Mutating a minibinder against a Marinomonas methyltransferase-related protein

The target is a methylated-DNA-protein-cysteine methyltransferase-related protein from an unclassified Marinomonas, possibly just one domain of it.

Target sequence: MSNQAMEQFKLVLFTQLHHIPKGELITYGGLAKRSGQANYARQVGRILKMLPKDTELPWFRVVKSNYEIAFEQDSDAYIRQKTLLEAEGWLIKGQKIKKA

Starting binder, the first parent sequence: MSAIEELREIRADLRREAEEVSGAYRRLERLAERARRRGRRRRYRRLQRMINDLLKILAPILEAMIAVSMEIEDVREAEREANQ

Predicted starting complex, target first:
């Protein structure tokens, strides 16, 4: 993919991410598809990891296809995602995300 | 007002602008989906063009908010290093 194509994908991706409502989840693949490149789930993950820590974009609403947190439980990213999801009413048990 | 406080205010201003554009964007998406379901191809295409125009407005605002957040992180790091 060219740099121009990746930059265009990022713009659409940030817009789609911005519109994921509070209390809802989307998978990396679902967000990639909504952003116009259904096969780019891995690229979505890479782009979201590059966001600043205090971004207001709801990166934490993006999860694996089995509705689990992708990060290792001892990682900073896991702790942050768990905290943010719990604040929105989700129950987190290990990697699993359940509706409260 | 500190640099971090100024940057947070700028981000809050950008957030309010993004919310206004998002409202219009969502309304157009609902209208486009209705036109699609009703087989109104010409109307669907017009609404999609309008949605694309709003993307060109909204996406730069979101990118600006990301850039402000990055600057806030940079200022914090510089302040921590200055205190060592």
């Amino acid at each position: 993919m060219s740099n121009q194509a990746m930059e265009q994908f990022k713009l659409v991706l940030f817009t789609q991410l911005h519109h994921i409502p509070k209390g809802e989840l989307i998978t990396y693949g679902g967000l990639a598809k909504r952003s116009g490149q259904a096969n780019y789930a891995r690229q979505v993950g890479r782009i979201l990891k590059m966001l600043p820590k205090d971004t207001e974009l709801p990166w934490f609403r993006v999860v694996k296809s089995n509705y689990e947190i992708a990060f290792e439980q001892d990682s900073d990213a896991y702790i942050r995602q768990k905290t943010l999801l719990e604040a929105e009413g989700w129950l987190i048990k290990g990697q699993k995300i359940k509706k409260a | 007002m500190s640099a971090i406080e100024e940057l947070r205010e700028i981000r809050a201003d950008l957030r309010r602008e993004a919310e206004e554009v998002s409202g219009a964007y969502r309304r157009l998406e609902r209208l486009a989906e209705r036109a699609r379901r009703r087989g109104r191809r010409r109307r669907y295409r017009r609404l999609q063009r309008m949605i694309n125009d709003l993307l060109k407005i909204l996406a730069p605002i979101l990118e600006a908010m990301i850039a402000v957040s990055m600057e806030i992180e940079d200022v914090r790091e510089a302040e921590r290093e200055a205190n060592q």

Every structure and every effect on binding below is a computed estimate, and none has been measured.

How is binding predicted to respond to the binder mutations R15D, E29L and E73N? It is severely impaired, and the variant has no reliable docked position. In the parent sequence, Arg15 forms a salt bridge with the target's Glu56, Glu73 rests on the target's Pro52 and Lys53, and Glu29 makes no lasting contact. Aspartate at 15 would turn an attraction into a repulsion, a plausible cause, although the three mutations cannot be separated.

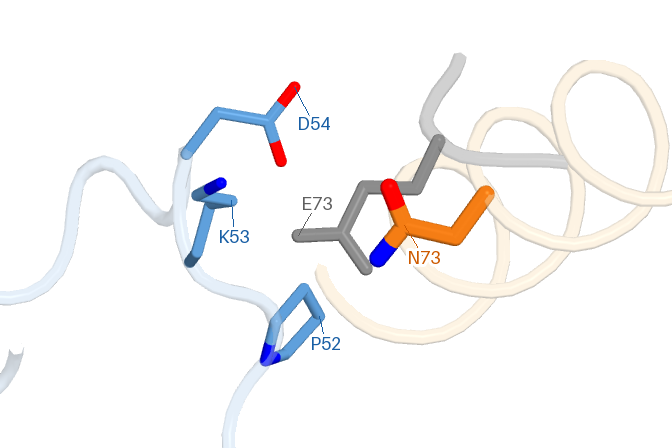
E73N near the target's Pro52, Lys53 and Asp54, with the old side chain in gray, the new one in orange and target residues in blue. Here and below, any dashes link polar atoms that lie close in one sampled model; the discussion ignores those that don't recur across predictions.

Relative to the parent sequence, would S22Y with E63H be expected to raise or lower binding? Lower it sharply, most likely, with no dependable complex emerging. The binder's Ser22 hydrogen-bonds to the target's His18 and His19, and Glu63 lies against the target's Leu11 and Phe14. Rings at these positions may be hard to fit, especially where a tiny serine sits.

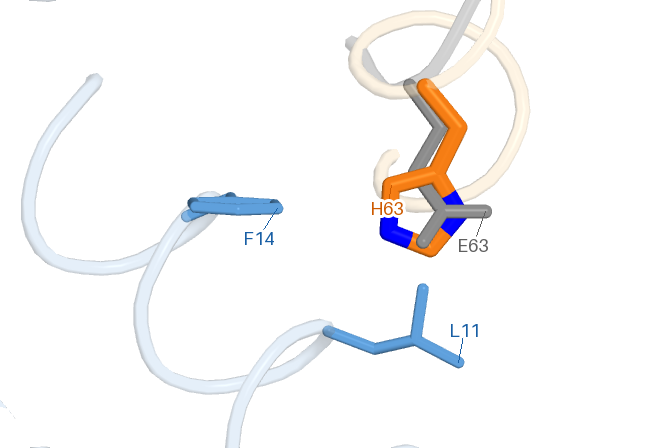
E63H beside the target's Leu11 and Phe14, with the variant overlaid on the parent's pose.

Does the A24P variant represent a predicted improvement? Yes, an improvement, and it becomes the parent sequence. Neither alanine nor proline at this position in the binder's first helix holds a contact with the target, so contacts do not explain the gain. Proline usually bends or breaks a helix, and a small change of shape is one possibility.

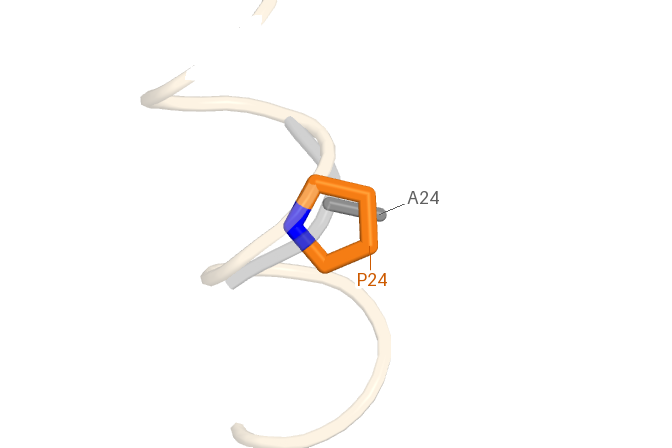
A24P, with no target residue near enough to draw.

What binding outcome is computed for I72A with E73K? Greatly impaired binding. In the binder's second helix, Ile72 only grazes the target's Asp54, while Glu73 leans on the target's Pro52 and hydrogen-bonds to the backbone of Lys53. Neither replacement keeps a contact. Lysine looks like a natural partner for Asp54, but it forms no salt bridge here and cannot accept a hydrogen bond as glutamate can, which may account for the loss.

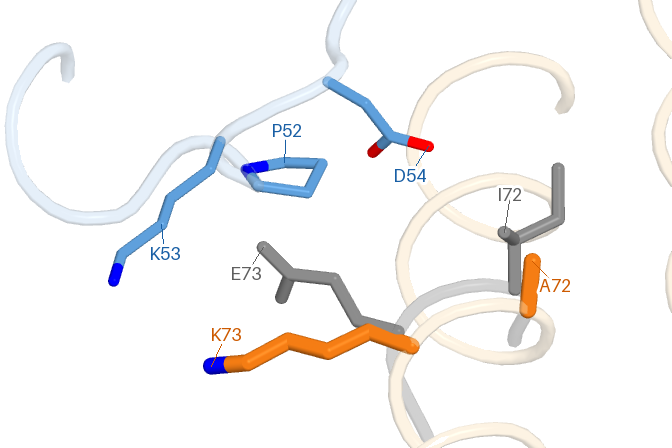
E73K and I72A beside the target's Pro52, Asp54 and Lys53.

Would L55T with E73D be expected to strengthen or weaken binding? Strengthen it, most likely, and both mutations enter the parent sequence. The binder's Asp73 keeps the contact with the target's Pro52 and the bond to the Lys53 backbone, and now packs against Lys53 too. Thr55 retains leucine's contact with the target's Thr15 but gives up Val12, while the binder's Leu62 and Glu63 settle against the target's Phe14. The shorter side chains may let the helix seat better, though neither earns the credit alone.

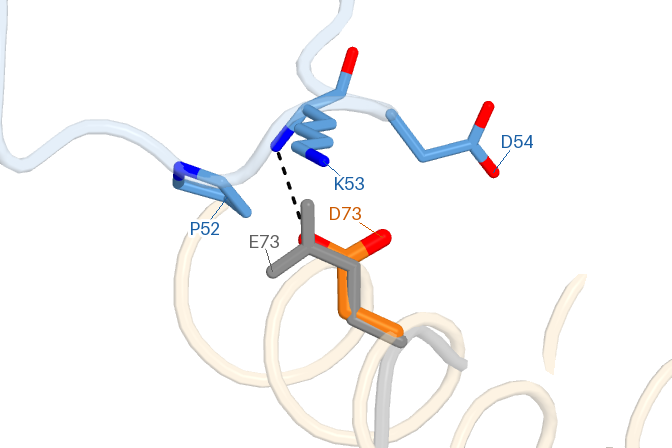
E73D next to the target's Pro52, Lys53 and Asp54.

Is the variant with T55Y and S69V predicted to bind better? No, it is a large regression. Tyr55 extends threonine's contact with the target's Thr15 to Leu11 and Val12, and hydrogen-bonds to the Val12 backbone. Val69, however, lacks the hydroxyl that Ser69 offers to the backbone of the target's Asp54. Elsewhere, the binder's Arg11 loses its salt bridge to Asp54, Tyr25 its bond to the target's Gln16, and Leu62 its contact with Phe14. The local gains seem to come at the price of a poorer overall fit.

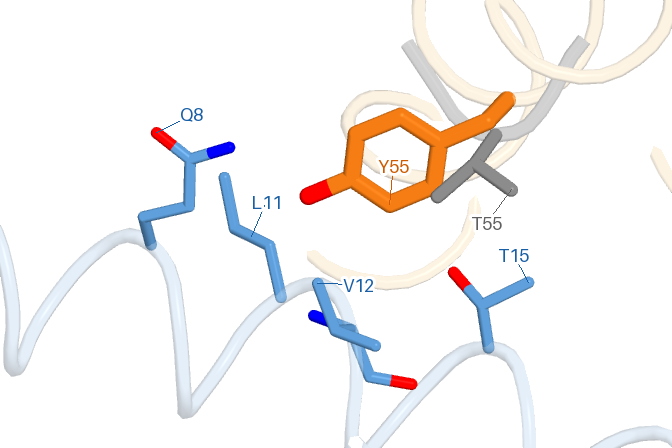
T55Y among the target's Gln8, Leu11, Val12 and Thr15.

How do R26V, M65L and I66F together affect predicted binding? They impair it badly, leaving the binder's placement uncertain. The binder's Ile66 nestles among the target's Phe14, Leu51, Pro52 and Leu57, a hydrophobic pocket that may be too tight for phenylalanine. The other mutations could matter too, since Arg26 lies on the target's His19 and Met65 brushes its Glu56.

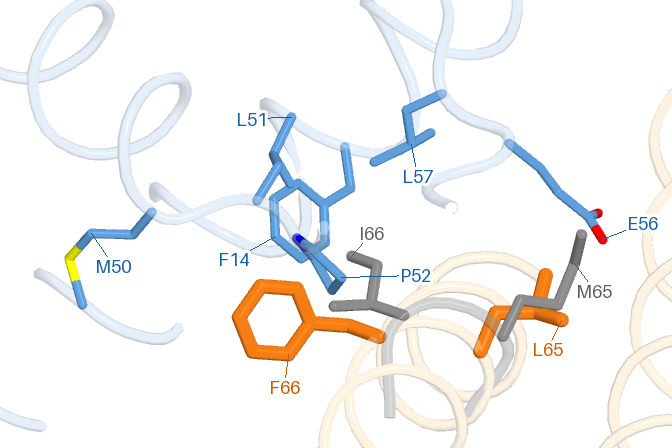
I66F and M65L with the target's Phe14, Met50, Leu51, Pro52, Glu56 and Leu57.

Should S22T, R26S and L62Y be expected to raise or lower binding? Lower it a great deal, and no trustworthy pose is found. The binder's Leu62 sits against the target's Phe14 and His18, where tyrosine adds bulk and a polar tip. Ser26 is probably too short to reach the target's His19 as arginine does, and Thr22 adds a methyl group beside both histidines. Any of these could contribute.

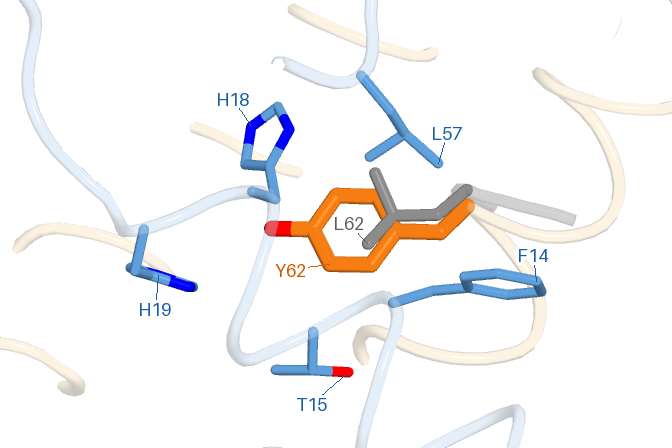
L62Y near the target's Phe14, Thr15, His18, His19 and Leu57.

Does the variant with Y25F, Y44H and R76K improve on the parent sequence? No; predicted binding is neither better nor worse, and the parent stays. The binder's Phe25 still covers the target's Thr15 and His19 but loses the hydrogen bond to Gln16, which the binder's Glu29 now picks up. Lys76 preserves the salt bridge with the target's Asp54, position 44 remains out of contact, and Thr55 slips off Thr15. The ring at 25 and the positive charge at 76 appear to be the useful features.

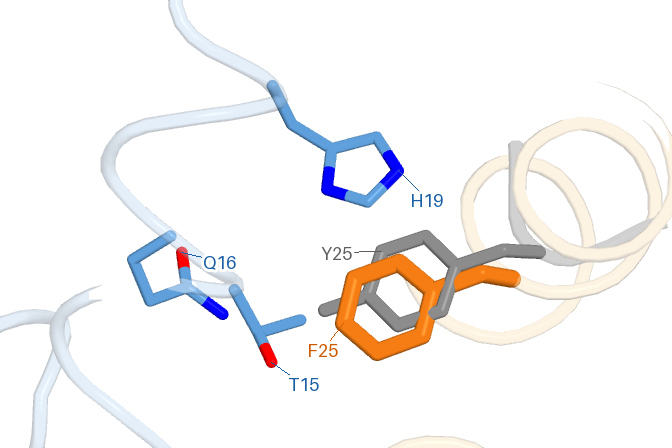
Y25F against the target's Thr15, Gln16 and His19.

What is the expected outcome of R8K with D74E? Essentially unchanged binding, and the mutations are not kept. Neither binder position has a steady contact with the target before or after, and each keeps its charge, so there is little to disturb.

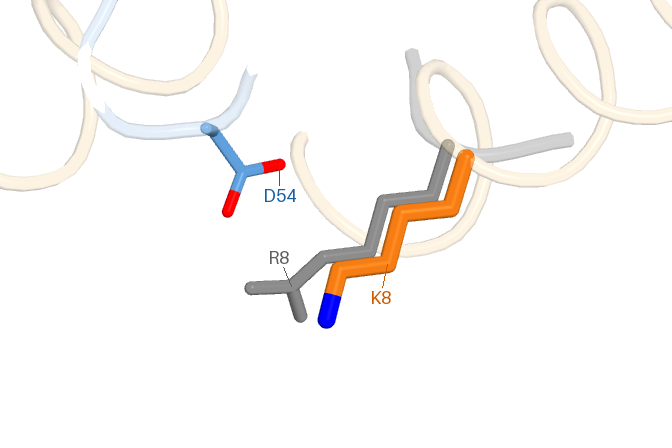
R8K with the target's Asp54.

Would S69K be expected to raise or lower binding? Lower it, and by a wide margin. The binder's Lys69 still touches the target's Pro52 and gains a salt bridge with Asp54, but serine's hydrogen bond to the Asp54 backbone disappears. The binder's Arg11 also loses its salt bridge and backbone bond with Asp54 and its packing on the target's Glu56. Lysine seems to displace a better partner. Valine at 69 also came with the loss of the serine bond and the Arg11 bridge, suggesting that this spot needs a small hydroxyl-bearing residue.

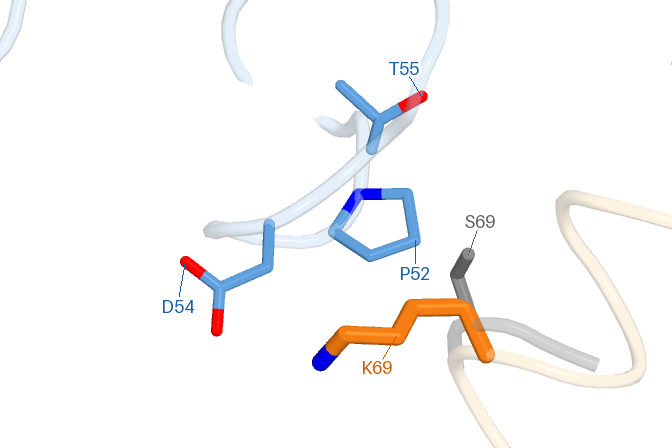
S69K beside the target's Pro52, Asp54 and Thr55.

Is R8K combined with L58H a predicted improvement? No, a steep regression. Lys8 again makes no contact, while His58 presses on the target's His18 and His19, which the binder's Leu58 only skims along with Thr15. Since R8K was harmless alongside D74E, L58H is the likely cause. A rigid polar ring may crowd the histidines or pack poorly within the binder.

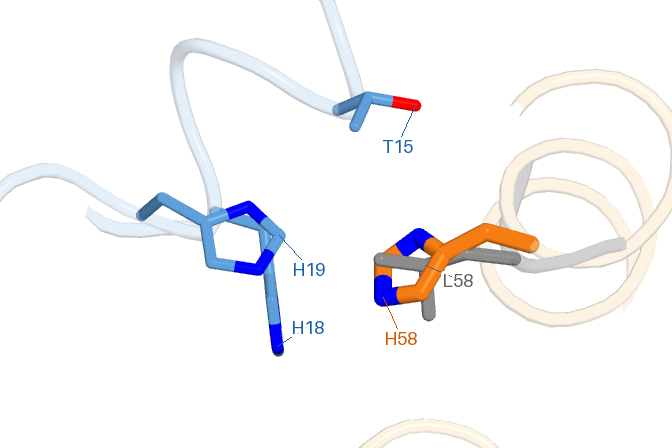
L58H facing the target's Thr15, His18 and His19.

How does predicted binding fare with T55G, E63Q and M65L? It is strongly impaired. Gly55 all but loses threonine's contact with the target's Thr15, and glycine tends to loosen helices. Gln63 removes a negative charge near the target's Glu7 and keeps the contact with Leu11, but lets go of Phe14. Leu65 packs more firmly on the target's Glu56, while the binder's Arg11 stops packing there and Asp73 sits near the like-charged target Asp54. The lost packing may outweigh the relief near Glu7.

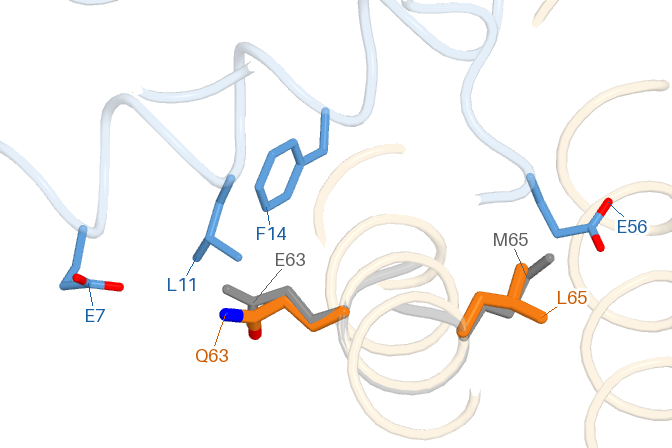
E63Q and M65L with the target's Glu7, Leu11, Phe14 and Glu56.

Are R15K, R26L and M65P likely to raise or lower binding? Lower it drastically, by prediction, with no convincing docking. Proline at 65 could distort the binder's second helix right beside Ile66, where a bend may be less welcome than at 24. Lys15 keeps its charge but may pair differently with the target's Glu56, and Leu26 replaces the arginine resting on the target's His19. The blame cannot be apportioned.

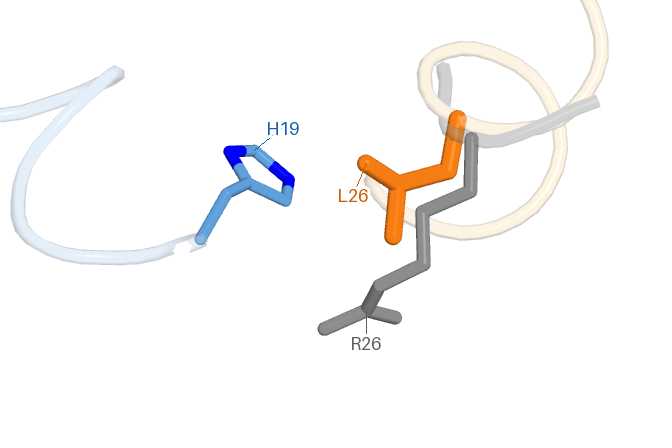
R26L by the target's His19, with the variant overlaid on the parent's pose.

Does the variant with S22N, A59Y and L62F represent a gain in modelled binding? No, a major regression, and its pose is unresolved. All three mutations enlarge binder residues already in contact with the target: Ser22 with His18 and His19, Ala59 with Leu11, and Leu62 with Phe14 and His18. The combined bulk probably holds the helices apart.

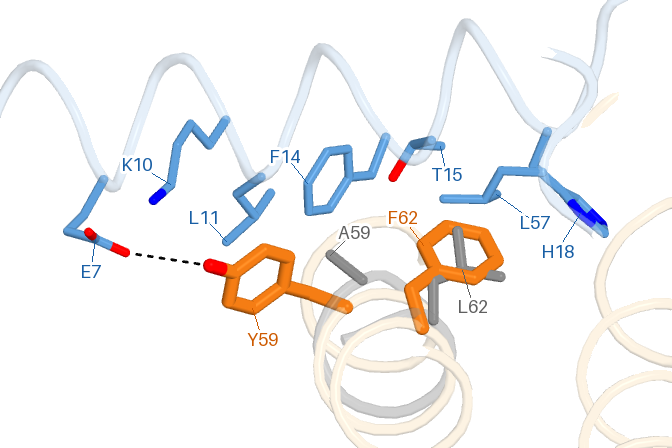
L62F and A59Y with the target's Glu7, Lys10, Leu11, Phe14, Thr15, His18 and Leu57.

What do K56Q, E63I and A64S do to predicted binding? They improve it, and all three join the parent sequence. The binder's Gln56 makes a hydrogen bond to the target's Gln8, where lysine had no stable contact. Ile63 gives up the target's Leu11 but keeps Phe14, and removes the negative charge near Glu7. Glutamine also removed that charge but lost Phe14, so a hydrophobic side chain seems better suited here. Position 64 stays out of contact, and no mutation is tested alone.

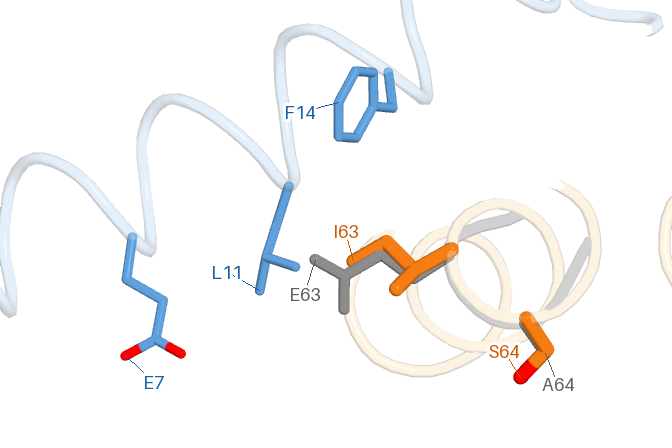
E63I and A64S near the target's Glu7, Leu11 and Phe14.

Would E29Y with M65T be expected to raise or lower binding? Lower it, most likely. The binder's Tyr29 grazes the target's Gln16, as glutamate does, and adds only a faint touch on Arg34. Thr65 loses the contact that Met65 now makes with the target's Glu56. The binder's Arg11 also loses its grip on Glu56 and the Asp54 backbone, and new contacts from the binder's Arg15 apparently do not compensate. Methionine may help hold this arrangement together.

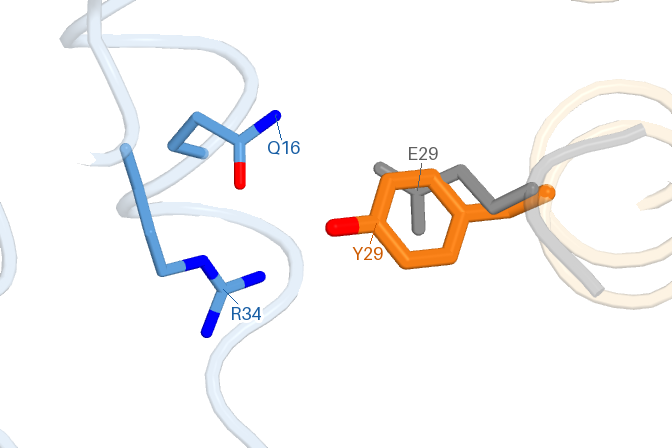
E29Y near the target's Gln16 and Arg34.

Is the variant with E19D, S22T and R76E computed to bind better? No, much worse. The binder's Asp19 seems too short to keep glutamate's hydrogen bond to the target's His18. Glu76 abandons the salt bridge with the target's Asp54, and the binder's Asp73 loses a bond to that residue's backbone. Thr22 keeps all of serine's contacts with His18 and His19, so the other two mutations are the likelier causes.

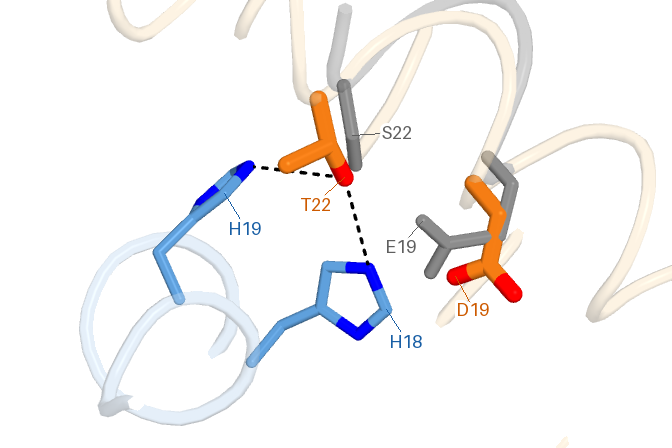
S22T and E19D beside the target's His18 and His19.

What is the predicted effect of R11G with L62F? Heavily impaired binding, with no well-defined complex. The binder's Arg11 forms salt bridges with the target's Asp54 and Glu56 and bonds to the Asp54 backbone, and glycine has no side chain to do any of this. Phe62 may also crowd the target's Phe14 and His18. Every variant with a ring at 62 fares poorly, though each carries other mutations.

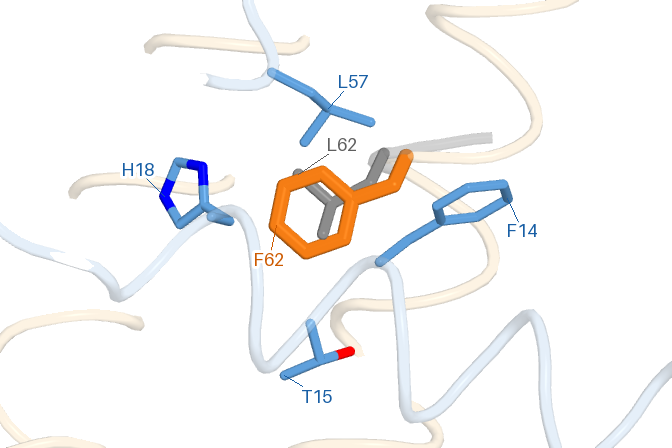
L62F among the target's Phe14, Thr15, His18 and Leu57.

The best design carries A24P, L55T, K56Q, E63I, A64S and E73D. It has a confidently modelled interface and is predicted to bind far better than the starting binder.

Final sequence: MSAIEELREIRADLRREAEEVSGPYRRLERLAERARRRGRRRRYRRLQRMINDLTQILAPILISMIAVSMEIDDVREAEREANQ

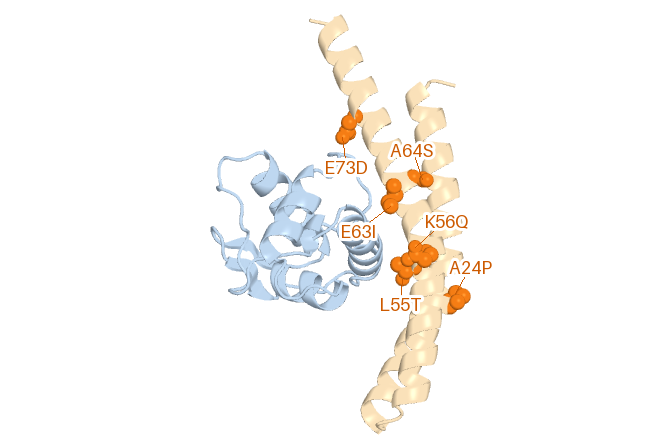
The final complex, with the target in pale blue, the binder in pale orange and side chains that differ from the start as orange spheres.

On the target's loop from Leu51 to Leu57, the predictions favor positive charge facing Asp54 and Glu56, supplied by the binder's Arg11, Arg15 and Arg76, with lysine tolerated at 76. They also favor short hydrogen-bonding partners for the loop's backbone, Ser69 and Asp73, with Met65 lying on Glu56. Around the target's Phe14, they favor medium-sized aliphatic side chains: Leu62, Ile63 and Ile66.

Along the rest of that target helix, the preferred design has a small Ala59 against Leu11, Thr55 now resting on Val12, and Gln56 bonded to Gln8. The target's His18 and His19 are met by the binder's Glu19, Ser22 and Arg26, plus an aromatic ring at 25. Pro24 is favored for reasons the contacts do not reveal.

The predictions argue against rings at binder positions 22, 55, 58, 59, 62 and 66, acids at 15 and 76, lysine at 69 or 73, and glycine or proline in place of contact residues, although most of this evidence comes from combined mutations. Above all, they disfavor a new contact that costs the existing network around the target's Asp54 and Glu56.